Changing an antibody against transcription elongation factor GreA

Our target is transcription elongation factor GreA from the Patescibacteria group, possibly just one domain of it: MQVPIRKGGKYTNTPKDPYITQERYNALEAEIVSIKKRRPAVIEETQAHAAMGDFSENVEYQLAKRKLRGMNGAIERIEKELKNAIIIPKDAKTDQVRIGHTVDILFNGKEKTFTILGANEADPAKRIISHLSPIGESLLGKKVGETFDAQINDKIIPCEIVHINSYIKK

Our starting antibody Fv, numbered sequentially along each chain, is: VH: EVQLVESGAEVVKPGASVKMSCKASGYTFSSSVMHWIKQTPGQGLEWIGAIKPLLDDISYTQKFKVKATLTSDKSSSTAYMQLSSLTSEDSAVYFCARSYRTKKSPMDYWGQGTSVTVSS VL: DIVMTQSPASLTVSLGQRATISCRASKSVIKGIASLLHWYQQRPGQPPKLLIYLASYLYSGVPARFNGSGSGTDFTLNIHPVEEEDAATYYCQHTYEDPLTFGSGTKLEIK

A model of the two together, with the target as the first chain:
């Protein structure tokens, strides 16, 4: 079974993932501060167009309103994400695999390295996997030297934990 | 080095107000959360509330909503708590404590505490 | 409000032995896969210090003899081996929702 790709909007059967790196939290915070700083000028623009009272200005008023609505929506979405966020520790103990770790494994006899983060920051091309993905869930709680079988499609692939390292992003 | 330095001890009369401060250094003050915690001898720790200066986001335990007022001054990196209409039940040590970015983070740095004594 | 119940209220432990402190939340404090529960140490005349966060993560600079475990509603702080500087009061605390609340504390004495 494939893990659903996270989408914006109202997908009630896909729980929102609260886990977020310090870097992403900081980026979201900078974005909302920037939007809030720009919003007063857009409000003034919207009011100026509304006050002109001419059919020919309806397009400009509607564009300004749409921009303001977009800003308000972004603020609301970001505030909700920041309120629910759990920041992934950078220096968690490496006695077992935890979210935020980089893990070296033997995957079908070959060394592979995975970093386990939240779903919103997964990037399979960089071997950054979600803690909610099948392989991410299989890795969580495992100790160095522990073996397990990963199921990829219909195949069972033998795996072994080789090293557990702290997440380090420089 | 993160450091929180609180204002000095206060001895005040019932009915008065007191405003204490918590000066922060060693981190970006506005981007983290400042908490205030009351400790009464023998009663442990009570969370009063928190402020995140960057977002002007302030929250209180209901019991303290009327009693306490949290403010901050970003230019001096200082958080303030004012306690009003003081009674003997307000005699306690008051700590400021920081959590990184969000209230869900633990309180990893604490001030030395401000002792408030309300004497009749 | 989430009530944090600690037990025992006090305990006396010999040097080198194990101290075990329990904390129970009146409501689960899990968000995602992590419990939003933290442990603090307070020595007499000092402010509290963070020991363990998210139930089991050891804070930087805290000795490895401190160990946190548990999930959901039931949590344990273990100290092994106990050393003289561990004489203090220990508090659990959640950050799951407002108001943030602390346990009533556990006083550890060393004999």
């Amino acid at each position: 079974m494939q893990v659903p790709i996270r989408k914006g909007g109202k997908y009630t059967n896909t729980p929102k993932d609260p886990y977020i790196t310090q870097e992403r939290y900081n980026a979201l915070e900078a974005e909302i501060v920037s939007i809030k700083k720009r919003r007063p000028a857009v409000i003034e623009e919207t009011q100026a167009h509304a006050a002109m009272g001419d059919f020919s200005e309806n397009v400009e008023y509607q564009l300004a309103k749409r921009k303001l609505r977009g800003m308000n929506g972004a603020i609301e979405r970001i505030e909700k994400e920041l309120k629910n966020a759990i920041i992934i520790p950078k220096d968690a103990k490496t006695d077992q695999v935890r979210i935020g770790h980089t893990v070296d494994i033997l995957f079908n006899g070959k060394e592979k390295t995975f970093t386990i983060l939240g779903a919103n920051e997964a990037d399979p091309a960089k071997r950054i996997i979600s803690h909610l993905s099948p392989i991410g869930e299989s890795l969580l709680g495992k100790k160095v030297g522990e073996t397990f079988d990963a199921q990829i499609n219909d195949k069972i692939i033998p795996c072994e934990i080789v090293h557990i390292n702290s997440y380090i992003k420089k | 080095e993160v450091q929180l330095v609180e204002s000095g001890a206060e001895v005040v009369k019932p009915g008065a107000s007191v405003k204490m401060s918590c000066k922060a250094s060693g981190y970006t003050f506005s981007s983290s959360v400042m908490h205030w915690i009351k400790q009464t001898p023998g009663q442990g720790l009570e969370w009063i509330g928190a402020i995140k200066p960057l977002l002007d986001d302030i929250s209180y335990t209901q019991k303290f909503k009327v009693k306490a007022t949290l403010t901050s001054d970003k230019s001096s990196s200082t958080a303030y708590m004012q306690l009003s209409s003081l009674t003997s039940e307000d005699s306690a040590v008051y700590f400021c404590a920081r959590s990184y970015r969000t209230k869900k983070s633990p309180m990893d740095y604490w001030g030395q505490g401000t002792s408030v004594t309300v004497s009749s | 409000d989430i009530v944090m119940t600690q037990s025992p209220a006090s305990l006396t432990v010999s040097l080198g032995q194990r101290a075990t402190i329990s904390c129970r939340a009146s409501k689960s404090v899990i968000k995602g896969i992590a419990s939003l529960l933290h442990w603090y140490q307070q020595r007499p005349g000092q402010p509290p210090k963070l020991l363990i966060y998210l139930a089991s993560y050891l804070y930087s600079g805290v000795p490895a003899r401190f160990n946190g475990s548990g999930s959901g509603t039931d949590f344990t702080l273990n100290i092994h081996p106990v050393e003289e500087e561990d004489a203090a009061t220990y508090y659990c605390q959640h950050t799951y929702e407002d108001p943030l609340t602390f346990g009533s504390g556990t006083k550890l004495e060393i004999k």

Every structure and outcome here comes from computer prediction, and none has been measured.

Step 1. We begin with heavy-chain Y100A, which ranks worse than the starting design. Tyr100 sits in CDR-H3 and packs against the target's Gln22 and Ile87. Alanine keeps only a methyl group, and the variant cannot be placed on the target with confidence. The likely loss is the broad ring that reaches both residues. The starting design remains the current lead.

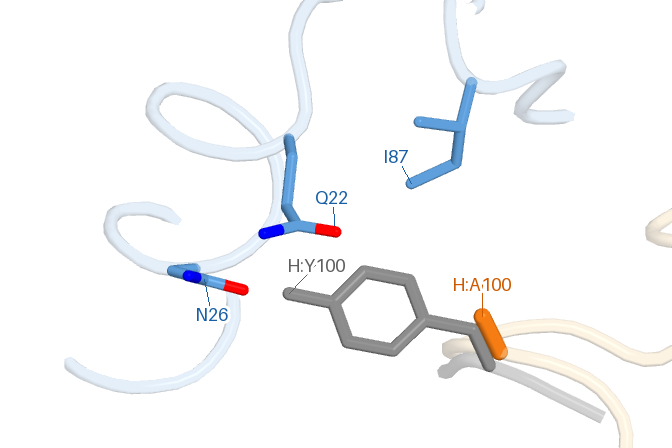
Heavy-chain Y100A beside the target's Gln22, Asn26 and Ile87, with the old side chain in gray, the new one in orange and target residues in blue. Here and below, any dashes link polar atoms that lie close in one sampled model; the text follows the consensus of the predictions, so the two can differ.

Step 2. With light-chain S56E/Y57V, in CDR-L2, computed binding goes down sharply. In the current lead, Ser56 hydrogen-bonds to the target's Arg98, while Tyr57 lies against its Pro89, Ala92 and Arg98. Glutamate could in principle pair with that arginine, but no reliable pose emerges to show it. Valine is also much shorter than tyrosine and may leave the patch uncovered. We cannot divide the blame between the two changes, and we keep neither.

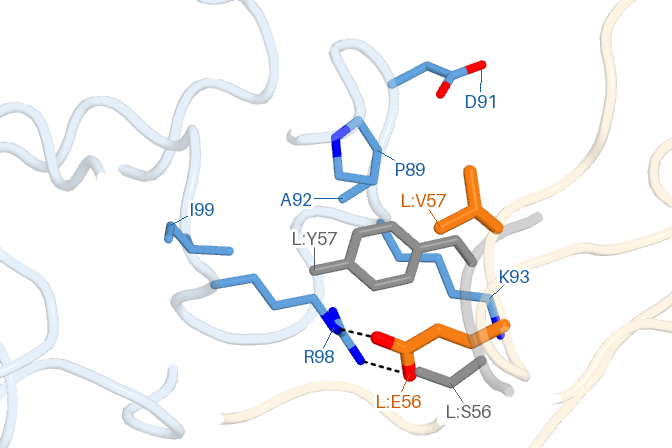
Light-chain S56E/Y57V with the target's Pro89, Ala92, Arg98 and neighboring residues.

Step 3. Heavy-chain L55Y ranks far worse. Leu55, in CDR-H2, only grazes the target's helical residues Glu29, Ile32 and Val33, and with tyrosine there the position of the antibody becomes uncertain. Such faint contacts do not explain so large a drop. Perhaps the ring is too bulky for the space, or perhaps it disturbs its own loop. Leucine stays.

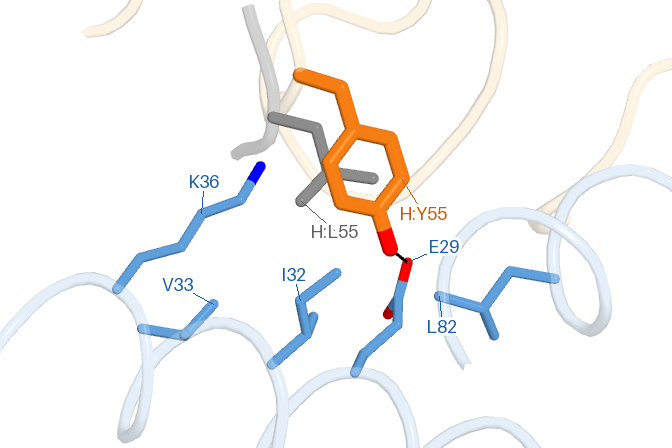
Heavy-chain L55Y near the target's Glu29, Ile32, Val33, Lys36 and Leu82.

Step 4. Light-chain A34L is computed to be favorable. Ala34, in CDR-L1, makes a backbone hydrogen bond to the target's Tyr19 and packs against it, and leucine does both as well. Since the partner is the same, we can only infer the reason: a larger nonpolar side chain may cover more of the tyrosine while the backbone holds its place. This variant becomes the current lead.

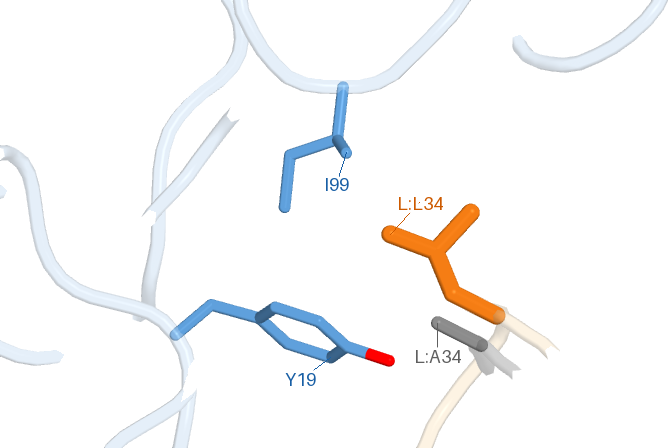
Light-chain A34L with the target's Tyr19 and Ile99.

Step 5. Computed binding goes down steeply with light-chain L54S. In the current lead, this CDR-L2 leucine rests on the target's Pro89. A proline ring offers a nonpolar surface that suits leucine, whereas serine is short and polar. The variant has no dependable pose, so lost packing is a plausible explanation that we cannot inspect directly. We keep the leucine.

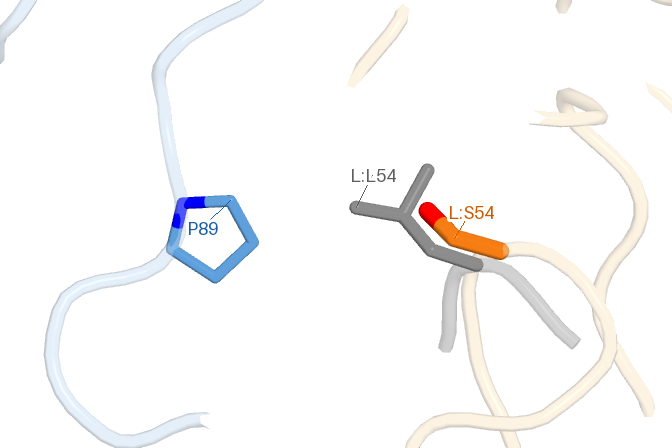
Light-chain L54S beside the target's Pro89.

Step 6. Heavy-chain K52M/Y100G ranks far worse than the current lead and yields no convincing complex. Lys52, in CDR-H2, hydrogen-bonds to the target's Tyr25 and forms a salt bridge with its Glu29. Methionine has a similar reach but lacks the charged amine. Tyr100, which in this lead hydrogen-bonds to the target's Gln22 as well as packing on Gln22 and Ile87, loses its whole side chain. Step 1 makes that loss a suspect, but the cost of replacing the lysine is not isolated. Both changes are dropped.

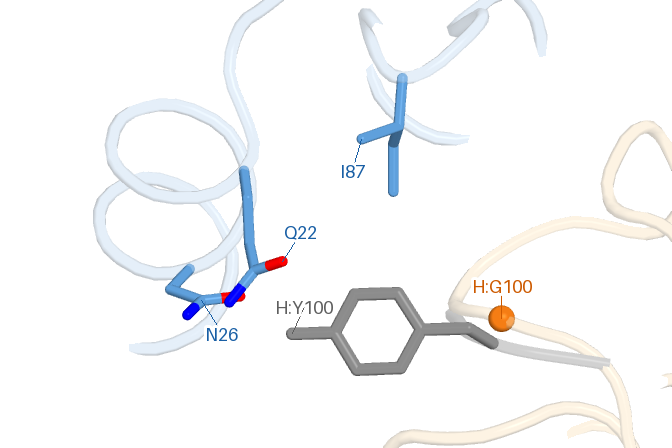
Heavy-chain Y100G, laid onto the earlier design's pose, with the target's Gln22, Asn26 and Ile87.

Step 7. Heavy-chain L54S is computed to be strongly unfavorable. This leucine belongs to CDR-H2 and packs against Val33 on a target helix, a simple meeting of two hydrocarbon side chains. Serine probably has neither the reach nor the nonpolar surface to replace it, although the modelled arrangement is too uncertain to tell us. The current lead stands.

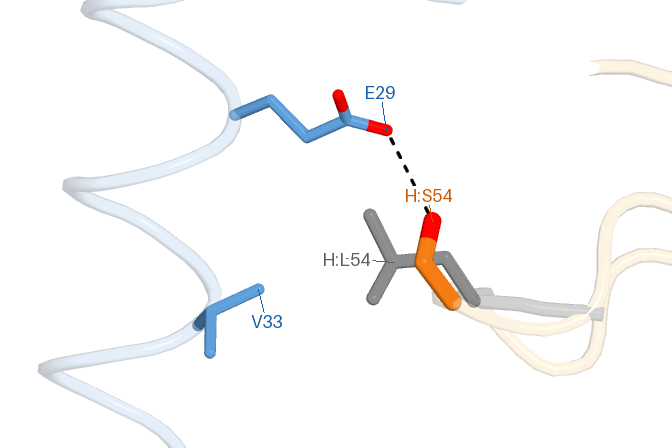
Heavy-chain L54S facing the target's Glu29 and Val33.

Step 8. For light-chain L36K, computed binding goes down by a wide margin. Leu36, in CDR-L1, packs on Ile86 in a target loop, and the lysine variant finds no trustworthy placement. Lysine would bring a charge to a nonpolar contact, and shielding a charge from water without a partner is generally costly. That is a reasonable reading here, and Leu36 is retained.

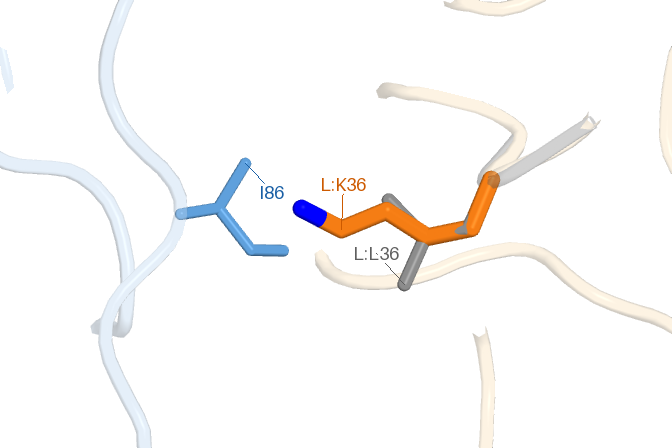
Light-chain L36K, laid onto the earlier design's pose, next to the target's Ile86.

Step 9. Light-chain Y57L ranks far worse, with no well-defined pose. This time the tyrosine that covers the target's Pro89, Ala92 and Arg98 is changed alone. Leucine is still hydrophobic, so that property appears insufficient. A flat aromatic ring can lie along both proline and arginine in a way that a branched side chain cannot, which would also fit the result with valine in step 2. The tyrosine stays.

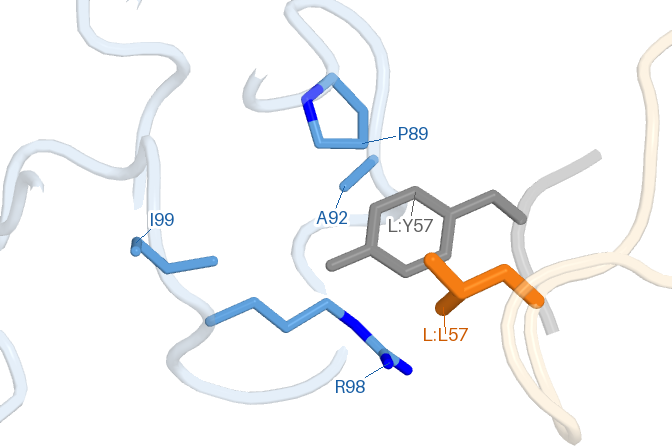
Light-chain Y57L with the target's Pro89, Ala92, Arg98 and Ile99.

Step 10. The CDR-H3 pair, heavy-chain Y100R/T102S, is computed to be highly unfavorable. Arginine replaces the ring that meets the target's Gln22 and Ile87 with a flexible, charged chain. Serine removes a methyl group from Thr102, which in the current lead only brushes the target's Tyr25, Ala85 and Ile87. The new contacts cannot be read with confidence. Losing the ring would fit steps 1 and 6, but the serine may contribute too, and neither change goes forward.

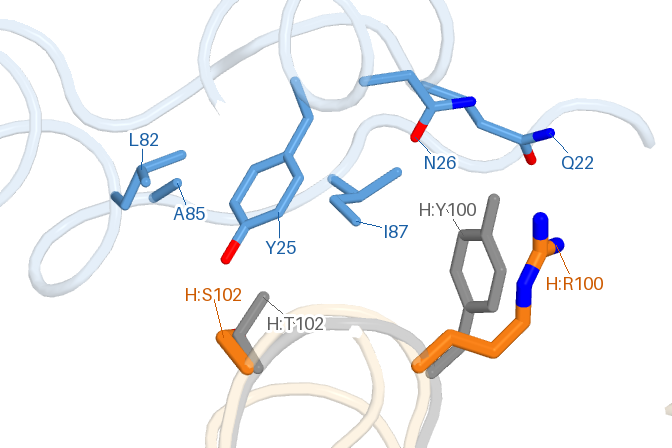
Heavy-chain Y100R/T102S, laid onto the earlier design's pose, with target residues including Gln22, Tyr25, Ala85 and Ile87.

Step 11. With light-chain K31L, computed binding goes down a long way. Lys31, in CDR-L1, packs against the target's Pro18, Asn84 and Ile86, hydrogen-bonds to its Asn84, and makes a backbone hydrogen bond to its Tyr19. Leucine could in principle keep the backbone bond, yet the complex is no longer predicted reliably. The site may need lysine's length, its polar tip or both, so we keep it.

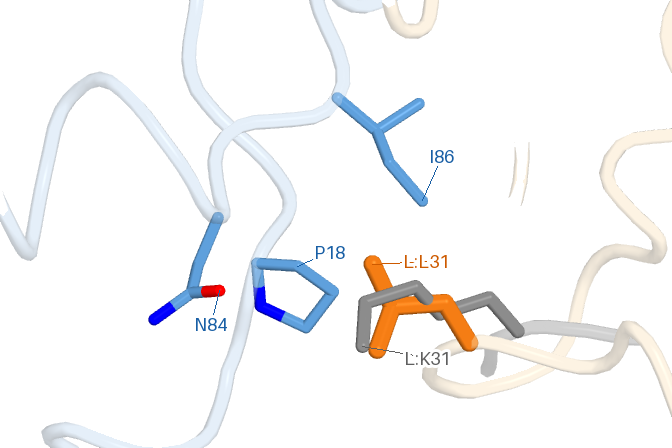
Light-chain K31L among the target's Pro18, Asn84 and Ile86.

Step 12. Heavy-chain R101S ranks better. Arg101, in CDR-H3, has many partners on the target: a salt bridge with Glu29, a hydrogen bond to Asn26, packing on Tyr25 and Ile87, and a backbone hydrogen bond to Tyr25. Serine keeps both interactions with Tyr25, gives up the others and gains a hydrogen bond to the target's Gln22. Next door, heavy-chain Tyr100 loses its own hydrogen bond to Gln22 and its packing on Ile87. The contacts alone do not explain the improvement. Possibly a small polar residue settles against the helix more easily, while heavy-chain Lys52 still pairs with Glu29. This is now the current lead, carrying light-chain A34L with it.

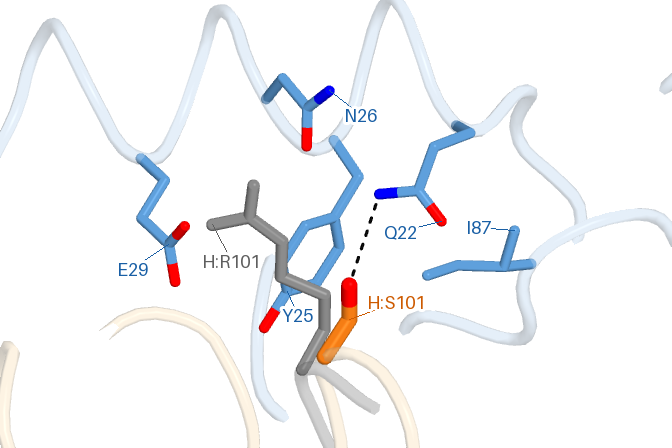
Heavy-chain R101S with the target's Gln22, Tyr25, Asn26, Glu29 and Ile87.

Step 13. Heavy-chain S31R leaves computed binding essentially unchanged. Ser31, in CDR-H1, is only just in touch with the target's Glu29, and arginine reaches it to form a salt bridge. Why no gain? The cost of taking charged groups out of water and fixing a flexible side chain may cancel the attraction. As in step 12, an arginine at this glutamate brings no evident advantage, and we stay with serine.

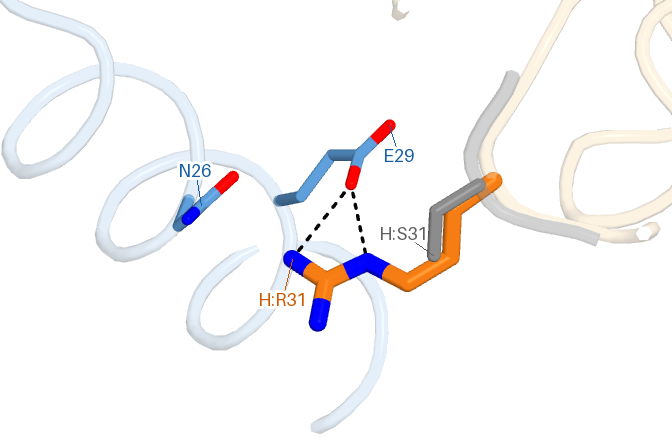
Heavy-chain S31R near the target's Asn26 and Glu29.

Step 14. Light-chain Y53W ranks about level with the current lead. This framework tyrosine packs on the target's Pro89, and tryptophan does the same. Either aromatic ring seems able to cover the proline, and the larger one finds no additional partner. The change is not carried forward.

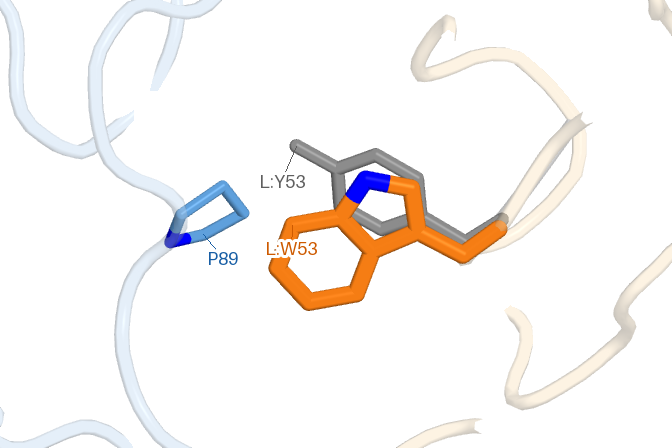
Light-chain Y53W against the target's Pro89.

Step 15. Heavy-chain L54Y is computed to be unfavorable. In the current lead, Leu54 packs on the target's Glu29 and Val33. Tyrosine keeps both contacts, and neighboring heavy-chain Leu55 even gains packing on Glu29, so no lost contact accounts for the decline. Taken with the larger drop for serine in step 7, it suggests that a medium-sized aliphatic side chain fits this helix surface best. Leucine remains.

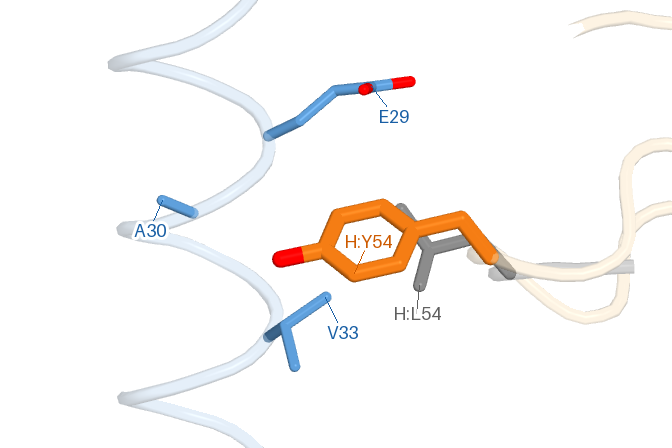
Heavy-chain L54Y with the target's Glu29, Ala30 and Val33.

Step 16. With heavy-chain D57Y/light-chain G32I, computed binding goes up. Heavy-chain Asp57, in CDR-H2, is marginally in contact with the target's Lys83, and its tyrosine replacement has no consistent partner on the target. Light-chain Gly32, in CDR-L1, only skims the target's Tyr19, whereas isoleucine packs on its His131. The rest of that loop adjusts: light-chain Ile33 gains packing on the target's Leu140 but loses a backbone hydrogen bond to Tyr19, and light-chain Lys31 loses its packing on the target's Pro18 and its hydrogen bond to Asn84. Added nonpolar contact may outweigh these losses, but neither change is tested alone, so the credit belongs to the pair. Both enter the current lead.

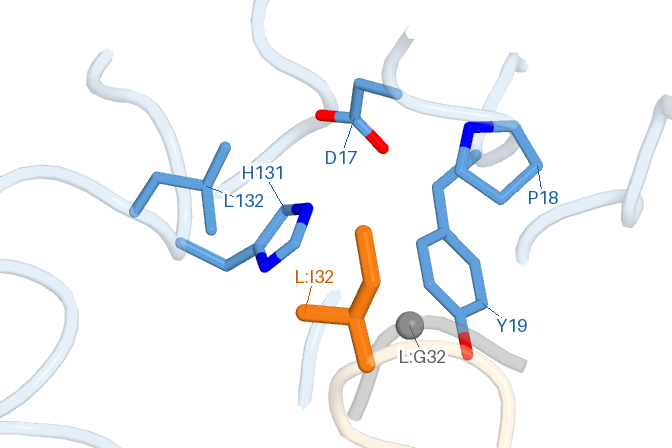
Light-chain G32I with the target's Asp17, Pro18, Tyr19, His131 and Leu132.

That lead is the best design overall. It combines heavy-chain D57Y/R101S with light-chain G32I/A34L, ranks far better than the start and has a confidently predicted interface.

Its sequence is: VH: EVQLVESGAEVVKPGASVKMSCKASGYTFSSSVMHWIKQTPGQGLEWIGAIKPLLDYISYTQKFKVKATLTSDKSSSTAYMQLSSLTSEDSAVYFCARSYSTKKSPMDYWGQGTSVTVSS VL: DIVMTQSPASLTVSLGQRATISCRASKSVIKIILSLLHWYQQRPGQPPKLLIYLASYLYSGVPARFNGSGSGTDFTLNIHPVEEEDAATYYCQHTYEDPLTFGSGTKLEIK

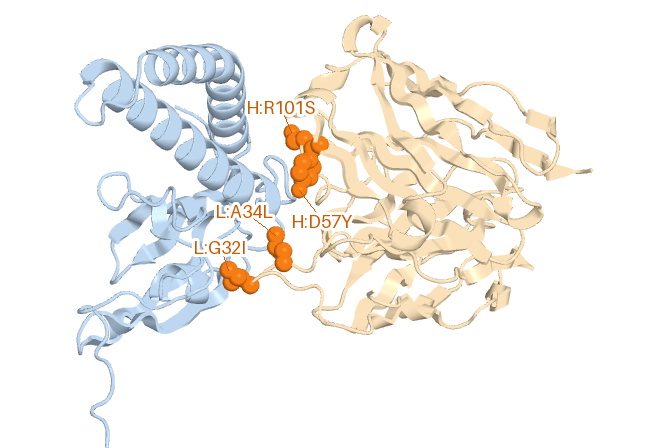
The whole final complex, with the target in pale blue, the antibody in pale orange and the side chains that differ from the start as orange spheres.

So what does this target want? Along its helical surface, the predictions favor a ring at heavy-chain 100 against the target's Gln22, a small polar serine at heavy-chain 101 by the target's Gln22 and Tyr25, and leucine at heavy-chain 54 against its Val33. Heavy-chain Lys52 pairs with the target's Glu29 and Tyr25, though its importance is never tested separately.

On the target's loops, they favor mostly nonpolar packing. Light-chain Leu34 meets the target's Tyr19, Leu36 its Ile86, and Ile32 and Ile33 the patch around its His131. The target's Pro89 is covered by light-chain Leu54, an aromatic residue at 53, and Tyr57, whose ring also spans the target's Ala92 and Arg98. Light-chain 31 prefers lysine to leucine.

The predictions argue against stripping the rings from heavy-chain 100 or light-chain 57, putting serine or lysine in place of the packing leucines, and enlarging heavy-chain 54 or 55 to tyrosine. They also give no reason to crowd the target's Glu29 with arginines: a well-fitted side chain appears to matter more here than an extra salt bridge.